Antibody changes against a Bacillota carrier domain-containing protein

Target, a carrier domain-containing protein from Bacillota: MTDVKDFVYETVAKAFGIPVAKVNDQLNLLADLDAKSTNYFPIINDIDDEYDLDLQYQEFRTRCTTVGDIIKLVEEEI

Starting antibody Fv, its heavy (HC) and light (LC) chains each numbered sequentially: VH: EVKLQESGPSLVKPSQTLSLTCSVTGDTSKVRHVSWIRQFPGNRLEYMGFVSLRGTTYYNPSLKSRISITRDTSKNQYYLDLNSVTTEDTAVYYCANRRGRYWGQGTTVTVSS VL: DIELTQSPATLSVTPGNSVSISCRASQSLSLGDIDFNFFWYQQKSHESPRLLIKYTTELFSGIPSRFSGSGSGTDFTLSINSVETEDLAVYFCQQSFEYPRTFGGGTKLEIK

The two are predicted to dock like this:
């Protein structure tokens, strides 16, 4: 069973095309990675697919400033 | 591995209620929404609705108030009830997770006198 | 409800040749520049549907690379490059842009 943190790191790395080693909890999606909807939706889709969730784009954008926020959100939903 | 399996009667009389169970086993953490989908003779697929672990439901308006989808989280079971069936409800019934990644093998239900 | 119209209804092909299956939606499935609301399923005889393509273009885990998906707006395509005999099946498109989720009528792929 994949740890949530490891899964989120891999997913973020894939969405932005960066090495997973560059991903950490403090990484800011907008400020550090210049996230667009084209980055957010793949992350949301992968998480929803893995954990059978129904994350909403607007809620995700509002609550998830950093990668650590994504991990926290996923852990709350599972 | 996660497994979904449908069970219930294969023959139901018109006007009765069709009741099916979807049992989820294995890695149940991979299934938090269960959808019911049916396939009519001739292959046409119809999305019937879903229920989540939290009890949130959606029902296809085409089934109006005839449909109920419920769950028992302690048993990892999800239930479909379809009231007032007619021969037009004859189909193969599937349960699947909401994301469509895991499907049961289907159960054939015939509605006949 | 969003109607999905698949064509052709039946397709007969010699192994090794390539085919395309079309699915047209009754309204645009786009949100901005990206269509993440479209899926393709394969169903072999006496089996449940199997997810092939998710989010218009993304191969599901374990699906051979000879399958591909494309499209946007109202027009979507499943392509099979170099068809193999194991590809004998009915193929369905599916939208998740809005509920109820709906499926195309299916395309039966026959070998020979």
């Amino acid at each position: 069973m994949t740890d949530v943190k490891d899964f989120v790191y891999e997913t973020v790395a894939k969405a932005f095309g960066i090495p997973v080693a560059k991903v950490n909890d403090q990484l800011n999606l907008l400020a550090d990675l210049d996230a667009k909807s084209t980055n957010y939706f793949p992350i949301i889709n992968d998480i929803d697919d893995e954990y059978d969730l129904d994350l909403q784009y607007q809620e995700f954008r509002t609550r998830c400033t950093t990668v650590g926020d994504i991990i926290k959100l996923v852990e709350e939903e599972i | 591995e996660v497994k979904l399996q449908e069970s219930g009667p294969s023959l139901v009389k018109p006007s009765q209620t069709l009741s099916l169970t979807c049992s989820v086993t294995g890695d149940t953490s991979k299934v938090r929404h269960v959808s019911w989908i049916r396939q009519f003779p001739g292959n046409r697929l119809e999305y019937m609705g879903f229920v989540s672990l939290r009890g949130t439901t959606y029902y296809n308006p085409s089934l109006k108030s005839r449909i109920s989808i419920t769950r028992d989280t302690s048993k990892n079971q999800y239930y479909l009830d379809l009231n007032s069936v007619t021969t037009e409800d004859t189909a193969v019934y599937y349960c699947a997770n909401r994301r469509g990644r895991y499907w049961g093998q289907g159960t054939t239900v015939t509605v006949s006198s | 409800d969003i109607e999905l119209t698949q064509s052709p209804a039946t397709l007969s092909v010699t192994p090794g040749n390539s085919v395309s299956i079309s699915c047209r939606a009754s309204q645009s499935l786009s949100l901005g520049d990206i269509d993440f609301n479209f899926f393709w399923y394969q169903q072999k005889s006496h089996e449940s549907p199997r997810l092939l393509i998710k989010y218009t273009t993304e191969l599901f885990s374990g699906i051979p690379s000879r399958f591909s998906g494309s499209g946007s707006g109202t027009d979507f395509t499943l392509s099979i490059n170099s068809v193999e005999t194991e590809d004998l099946a009915v193929y369905f498109c599916q939208q998740s842009f809005e509920y109820p989720r709906t499926f195309g009528g299916g395309t039966k792929l026959e070998i020979k």

Every structure and binding outcome described here is a computational prediction, not a measurement.

Step 1. In CDR-H1, HC S29 grazes target Y51 and HC V31 grazes target D52. Is the HC S29I+V31Y variant predicted to bind worse than the baseline, which for now is the starting design? Result: No, they are comparable, and the baseline stays. HC Y31 packs against target D52 and HC I29 brushes target M1. The binder shifts, however, and HC R32 loses its hydrogen bonds to target Y51 and D52, so gains and losses may cancel.

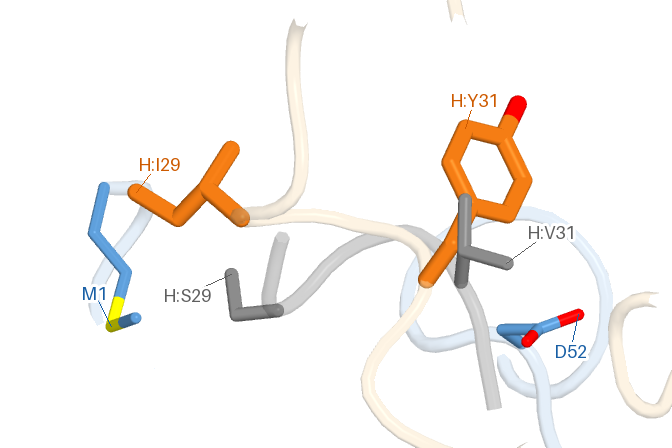
HC S29I+V31Y near target M1 and D52, with old side chains in gray, new ones in orange and target residues in blue. The close-ups each come from a single predicted structure, whose polar contacts are dashed; a bond that most other predictions lack is treated as absent in the text.

Step 2. LC D33 in CDR-L1 and LC Y99 in CDR-L3 make no lasting contact with the target. Does LC D33M+Y99K favour or disfavour predicted binding? Result: It favours binding, and becomes the baseline. Neither new residue settles against the target, though HC R98 and R99 gain backbone hydrogen bonds to target D52. Removing an acid and adding a base may suit this acidic surface, but neither change is tested alone.

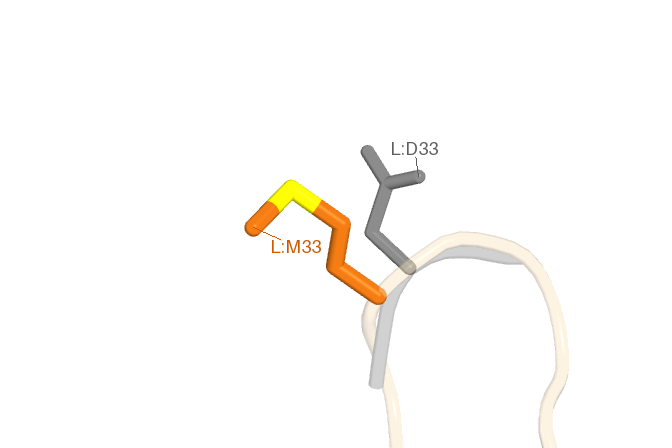
LC D33M, with no target residue near enough to draw.

Step 3. HC R98 in CDR-H3 forms a salt bridge with target D54 and hydrogen bonds with target D52 and L53. LC F36 in CDR-L1 lies against target F41 and P42. Compare HC R98G+LC F36L with the baseline: which is predicted to bind more tightly? Result: The variant, which is carried forward. HC G98 keeps the backbone bond to target D52, and LC L36 still meets target F41. LC K99 now pairs with target D54, so the lysine may be filling the arginine's role at a less crowded interface.

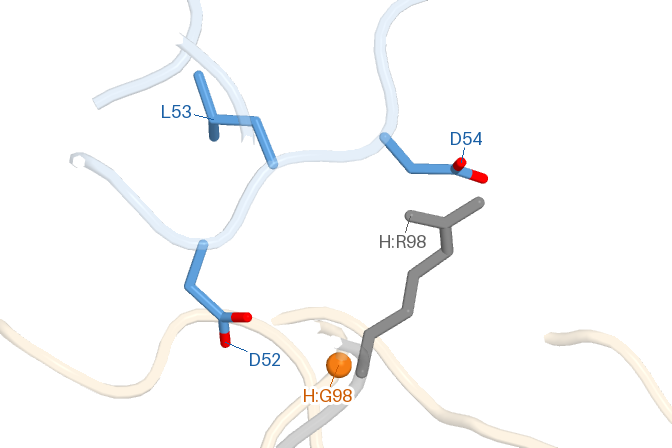
HC R98G beside target D52, L53 and D54.

Step 4. HC R54 in CDR-H2 pairs with target E77. HC R99 in CDR-H3 forms salt bridges with target D48 and D49 and packs against target D48 and D52. How does HC R54L+R99E stack up against the baseline on predicted binding? Result: Far behind it, and both changes are dropped. The complex cannot be modelled with confidence, so no new contacts can be described. Losing two arginines and placing a glutamate among aspartates plausibly turns attraction into repulsion.

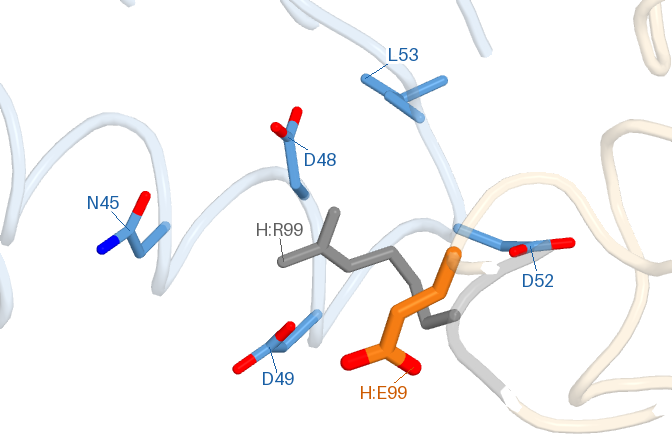
HC R99E with target N45, D48, D49 and D52.

Step 5. HC R32 in CDR-H1 hydrogen-bonds to the backbone of target Y51 and rests on target D52 and I78, while HC R99 bridges target D48 and D49. Is HC R32F+R99L expected to bind worse than the baseline? Result: Yes, far worse, so the baseline stands. Both hydrophobic replacements pack against the target and keep their backbone bonds to its D52, but the arginines' polar side-chain contacts vanish. The binder shifts, and LC K99 loses target D54. Packing apparently cannot replace charge pairing here.

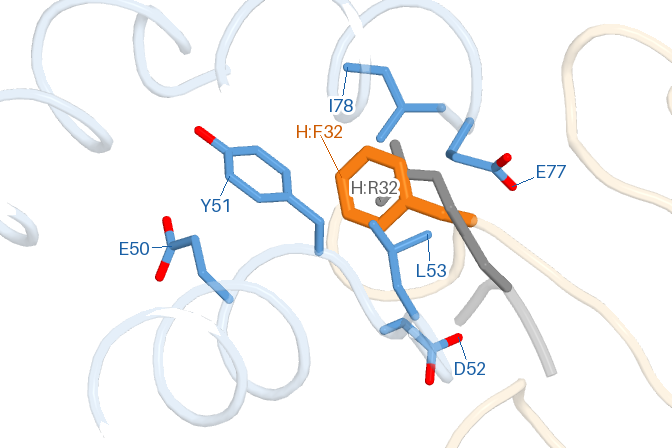
HC R32F near target Y51, D52 and I78.

Step 6. HC R101 in CDR-H3 forms a salt bridge with target D49. Does HC R101H favour or disfavour binding in the model? Result: It favours binding, and joins the baseline. HC H101 packs against target D49, and HC H33 gains contact with target D54. Since HC R99 and LC K54 already pair with that D49, a compact ring may fit better than a third long, positive side chain.

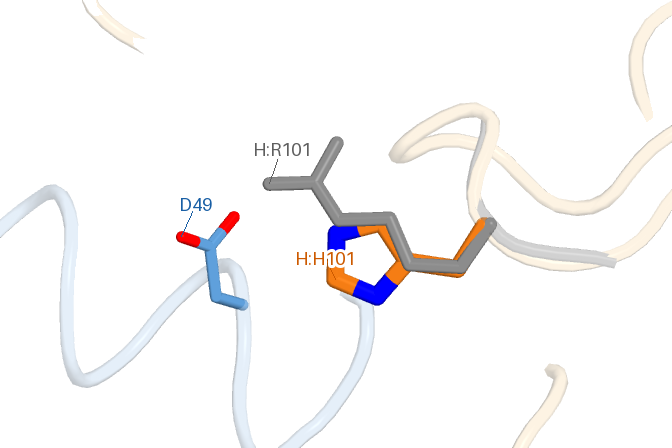
HC R101H beside target D49.

Step 7. LC N37 in CDR-L1 and LC E98 in CDR-L3 have no steady partner on the target. Compare LC N37R+E98D with the baseline: which has the tighter computed binding? Result: Neither; they look equivalent, and the baseline is kept. LC R37 hydrogen-bonds to target N45, while LC D98 stays out of contact. LC L31 loses its packing against target F41, which may offset the new bond.

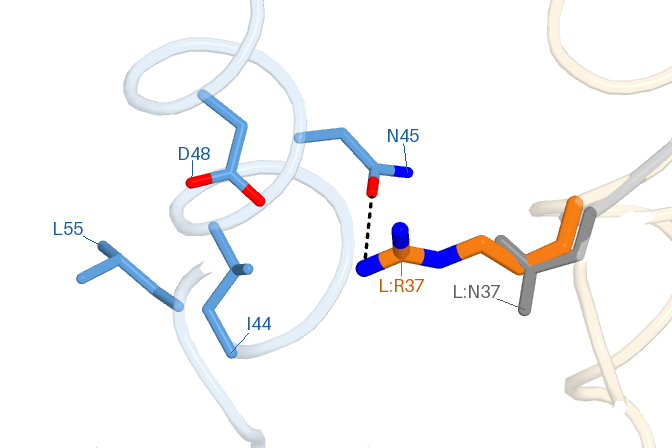
LC N37R near target I44, N45 and D48.

Step 8. HC H33 in CDR-H1 hydrogen-bonds to target D52 through both backbone and side chain, and packs against target L53 and D54. LC E98 sits clear of the target. How does HC H33R+LC E98D stack up against the baseline on predicted binding? Result: Far behind it, and it is set aside. HC R33 reaches target E77 for a salt bridge but gives up the side-chain bond to target D52, and LC D98 only skims target Q56. HC R32 and H101 also lose contacts, suggesting that the longer side chain unsettles its surroundings.

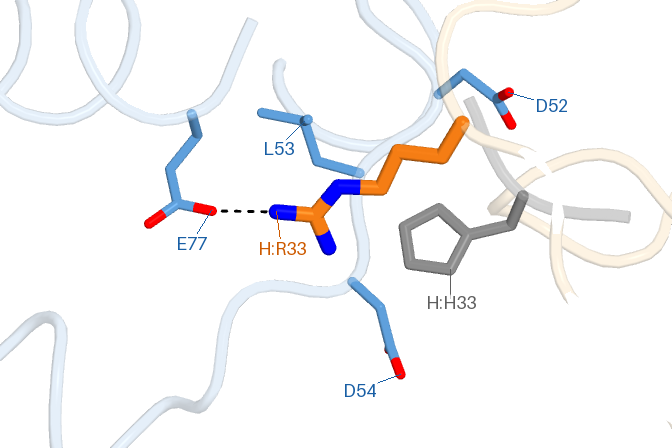
HC H33R with target D52, L53, D54 and E77.

Step 9. LC Y55 in CDR-L2 lies across target N45 and D49 and hydrogen-bonds to the latter, while HC H33 holds target D52, L53 and D54. Is HC H33R+LC Y55N predicted to bind worse than the baseline? Result: Yes, worse, and neither change is kept. HC R33 again turns to target E77, and LC N55 makes only a hydrogen bond to target N45. The binder shifts and HC H101 leaves target D49, so a looser hold on target D49 and D52 is a likely cause.

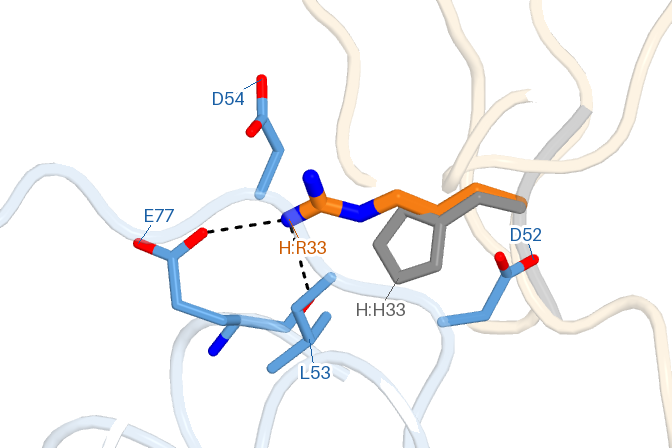
HC H33R near target D52, L53, D54 and E77, with the old binder laid onto the new pose.

Step 10. LC L31 in CDR-L1 packs against target F41, and HC H33 sits on the target loop from D52 to D54. Does HC H33R+LC L31D favour or disfavour predicted binding? Result: It strongly disfavours binding, and the baseline is unchanged. In a shifted pose, LC D31 meets target Y57 and pairs with target R61, while HC R33 pairs with target E77. HC R99 loses its bridge to target D48. The new charge pairs seem to come at the expense of more useful central contacts.

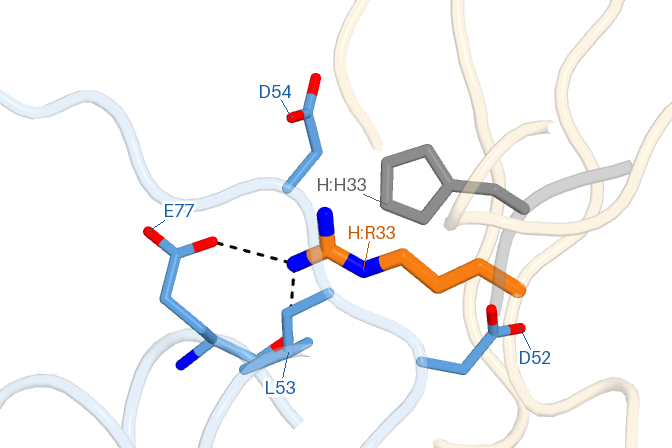
HC H33R beside target D52, L53, D54 and E77.

Step 11. LC Y55 covers target N45 and D49, whereas LC R101 in CDR-L3 has no stable target contact. Compare LC Y55N+R101K with the baseline: which is expected to bind more tightly? Result: The baseline, which stays. LC N55 hydrogen-bonds to target N45 but loses target D49, and LC K101 remains out of contact. HC R99 gains contacts with target N45 and D49 but loses its bridge to target D48, perhaps because it moves toward the space the tyrosine leaves.

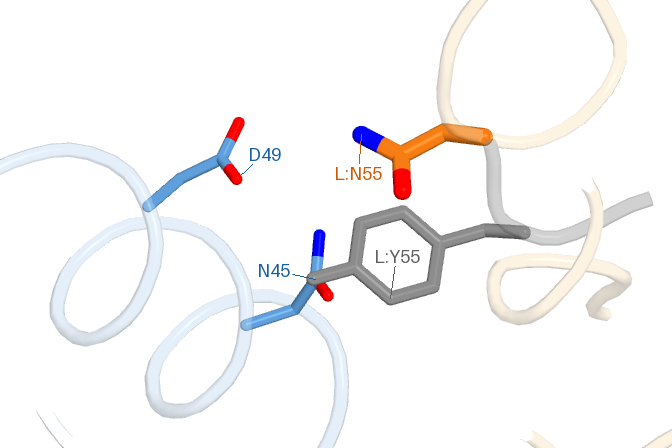
LC Y55N beside target N45 and D49.

Step 12. HC H101 rests on target D49, and LC L36 on target F41. How does HC H101T+LC L36R stack up against the baseline on modelled binding? Result: Far behind it, so it is discarded. LC R36 keeps target F41 and adds a hydrogen bond to target N45 and a salt bridge to target D48. HC T101 loses touch with the target, and HC H33 comes off target D54. Threonine may be too short, or arginine awkward beside an aromatic ring; this pair cannot tell us which.

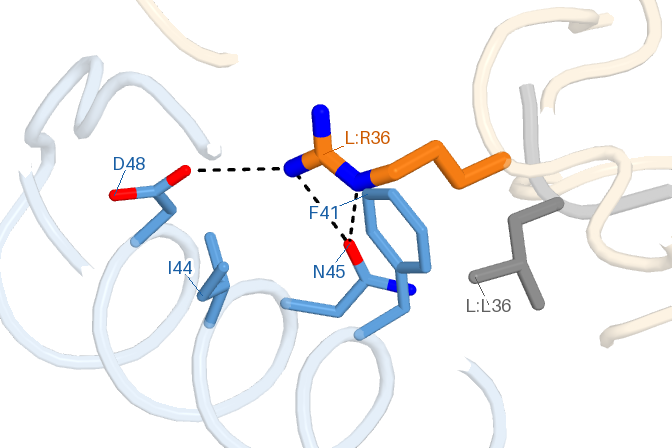
LC L36R near target F41, N45 and D48.

Step 13. HC H33 contacts target D52, L53 and D54, while HC G98 makes only a backbone hydrogen bond to target D52. Is HC H33S+G98R predicted to bind worse than the baseline? Result: Yes, far worse, and the baseline holds. HC S33 retains just the backbone bond to target D52. The restored HC R98 pairs with target D54, but LC K99 loses that same partner. One salt bridge thus seems merely to replace another, while the histidine's side-chain contacts are lost.

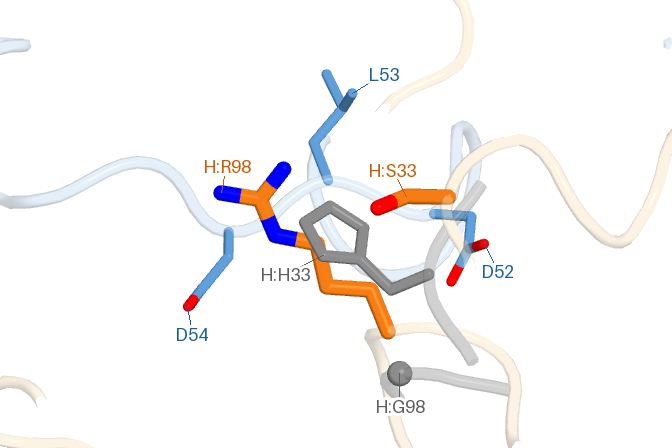
HC H33S+G98R with target D52, L53 and D54.

Step 14. LC Y55 packs against target N45 and D49, hydrogen-bonding to the aspartate. Does LC Y55N alone favour or disfavour predicted binding? Result: It disfavours binding, and tyrosine stays. LC N55 bonds only to target N45, and HC R99 again loses its bridge to target D48. This change is enough to account for the decline in step 11. Asparagine probably lacks the reach and broad face needed to span both helix residues.

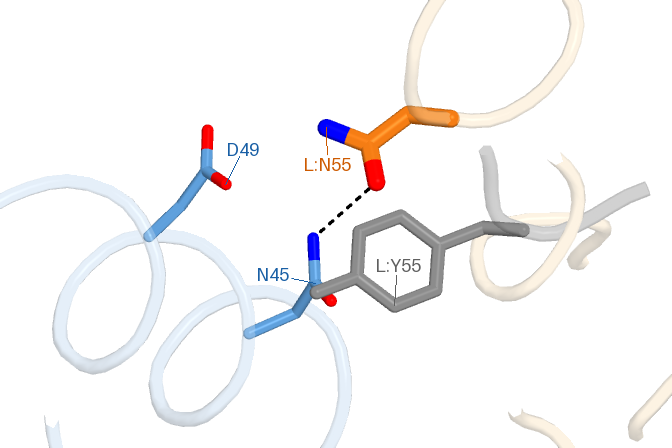
LC Y55N next to target N45 and D49.

Step 15. HC H33 hydrogen-bonds to the backbone of target D52 and packs against target L53 and D54. Compare HC H33R alone with the baseline: which binds more tightly in the prediction? Result: The baseline, by a wide margin, so histidine stays. HC R33 pairs with target E77 and the binder shifts. HC R32 loses its bond to target Y51 and its packing on target I78, and HC H101 leaves target D49. Close fit to the loop apparently matters more than an extra charge. The contacts do not explain why the loss is milder in step 9.

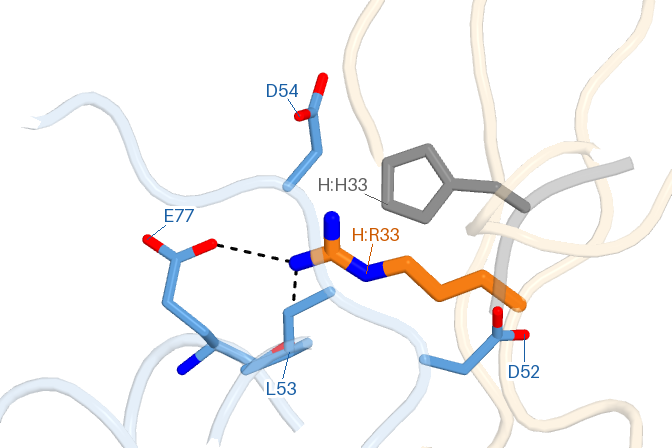
HC H33R near target D52, L53, D54 and E77.

Step 16. HC H101 packs against target D49, and the framework residue LC K54 forms a salt bridge with the same aspartate. How does HC H101K+LC K54Y stack up against the baseline on predicted binding? Result: Far behind it, and neither change is adopted. No reliable binding arrangement emerges. Two partners of target D49 are altered at once, and a lysine on the other chain may be poorly placed to replace the lost one.

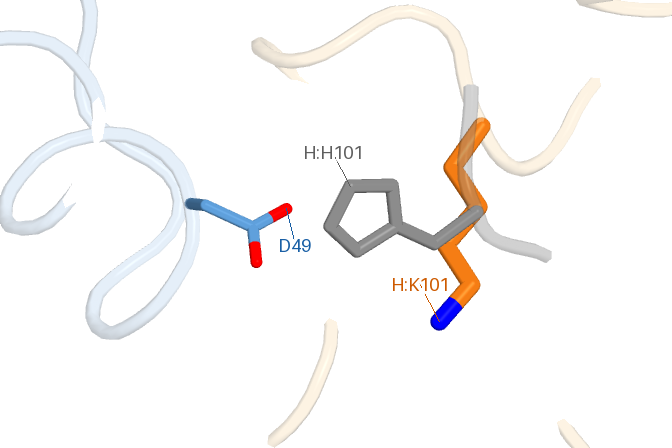
HC H101K with target D49.

Step 17. HC H33 lies along target D52, L53 and D54, and HC H101 touches target D49. Is HC H33S+H101V expected to bind worse than the baseline? Result: Yes, far worse, and the baseline is retained. HC S33 keeps only its backbone bond to target D52, and HC V101 makes no steady contact. Both side chains are probably too small to do the histidines' work, though their separate effects are unknown.

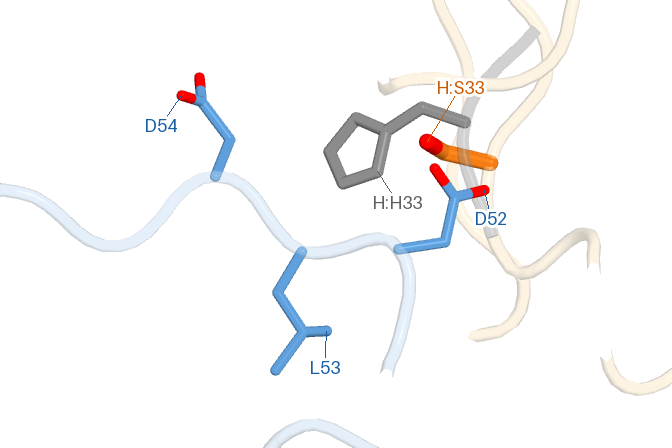
HC H33S beside target D52, L53 and D54.

The best design is the baseline reached in step 6, carrying HC R98G+R101H and LC D33M+F36L+Y99K. It is predicted to bind far better than the starting design, and its interface is modelled with confidence.

Final sequence: VH: EVKLQESGPSLVKPSQTLSLTCSVTGDTSKVRHVSWIRQFPGNRLEYMGFVSLRGTTYYNPSLKSRISITRDTSKNQYYLDLNSVTTEDTAVYYCANGRGHYWGQGTTVTVSS VL: DIELTQSPATLSVTPGNSVSISCRASQSLSLGMIDLNFFWYQQKSHESPRLLIKYTTELFSGIPSRFSGSGSGTDFTLSINSVETEDLAVYFCQQSFEKPRTFGGGTKLEIK

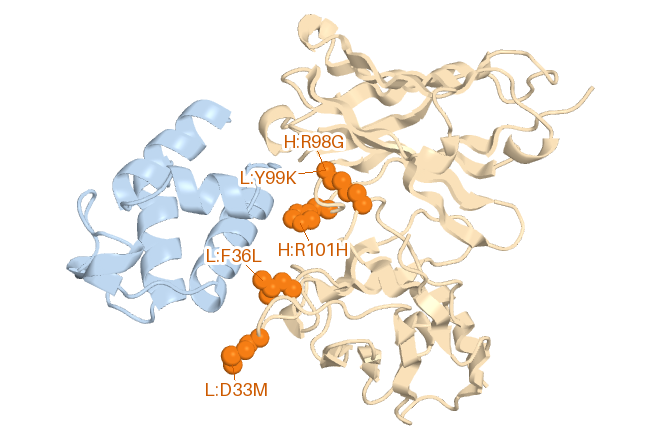
The whole final complex, with the target in pale blue, the binder in pale orange and side chains that differ from the start as orange spheres.

The predictions favour a binder that grips the target's D52 to D54 loop and the acidic helix face just before it. Target D52 is the hub, held by backbone hydrogen bonds from HC R32, H33, G98 and R99 and by HC N97. Histidine is preferred at HC 33, where its ring both bonds and packs against the loop. HC R32 also ties in target Y51 and I78.

Positive side chains are favoured in particular places: HC R99 at target D48 and D49, LC K54 at target D49, and LC K99 at target D54, with glycine at HC 98. Target D49 also does best with rings against it, namely tyrosine at LC 55 and histidine at HC 101. Around target T38 and F41, the best design uses the aliphatic side chains of LC L31, I34 and L36.

The clearest things to avoid, each predicted to weaken binding on its own, are arginine at HC 33 and asparagine at LC 55. Paired changes also argue against shrinking either histidine, removing LC K54, or making HC 99 acidic or hydrophobic. A new salt bridge is no guarantee of better predicted binding, especially when it disturbs the contacts around target D49 and D52.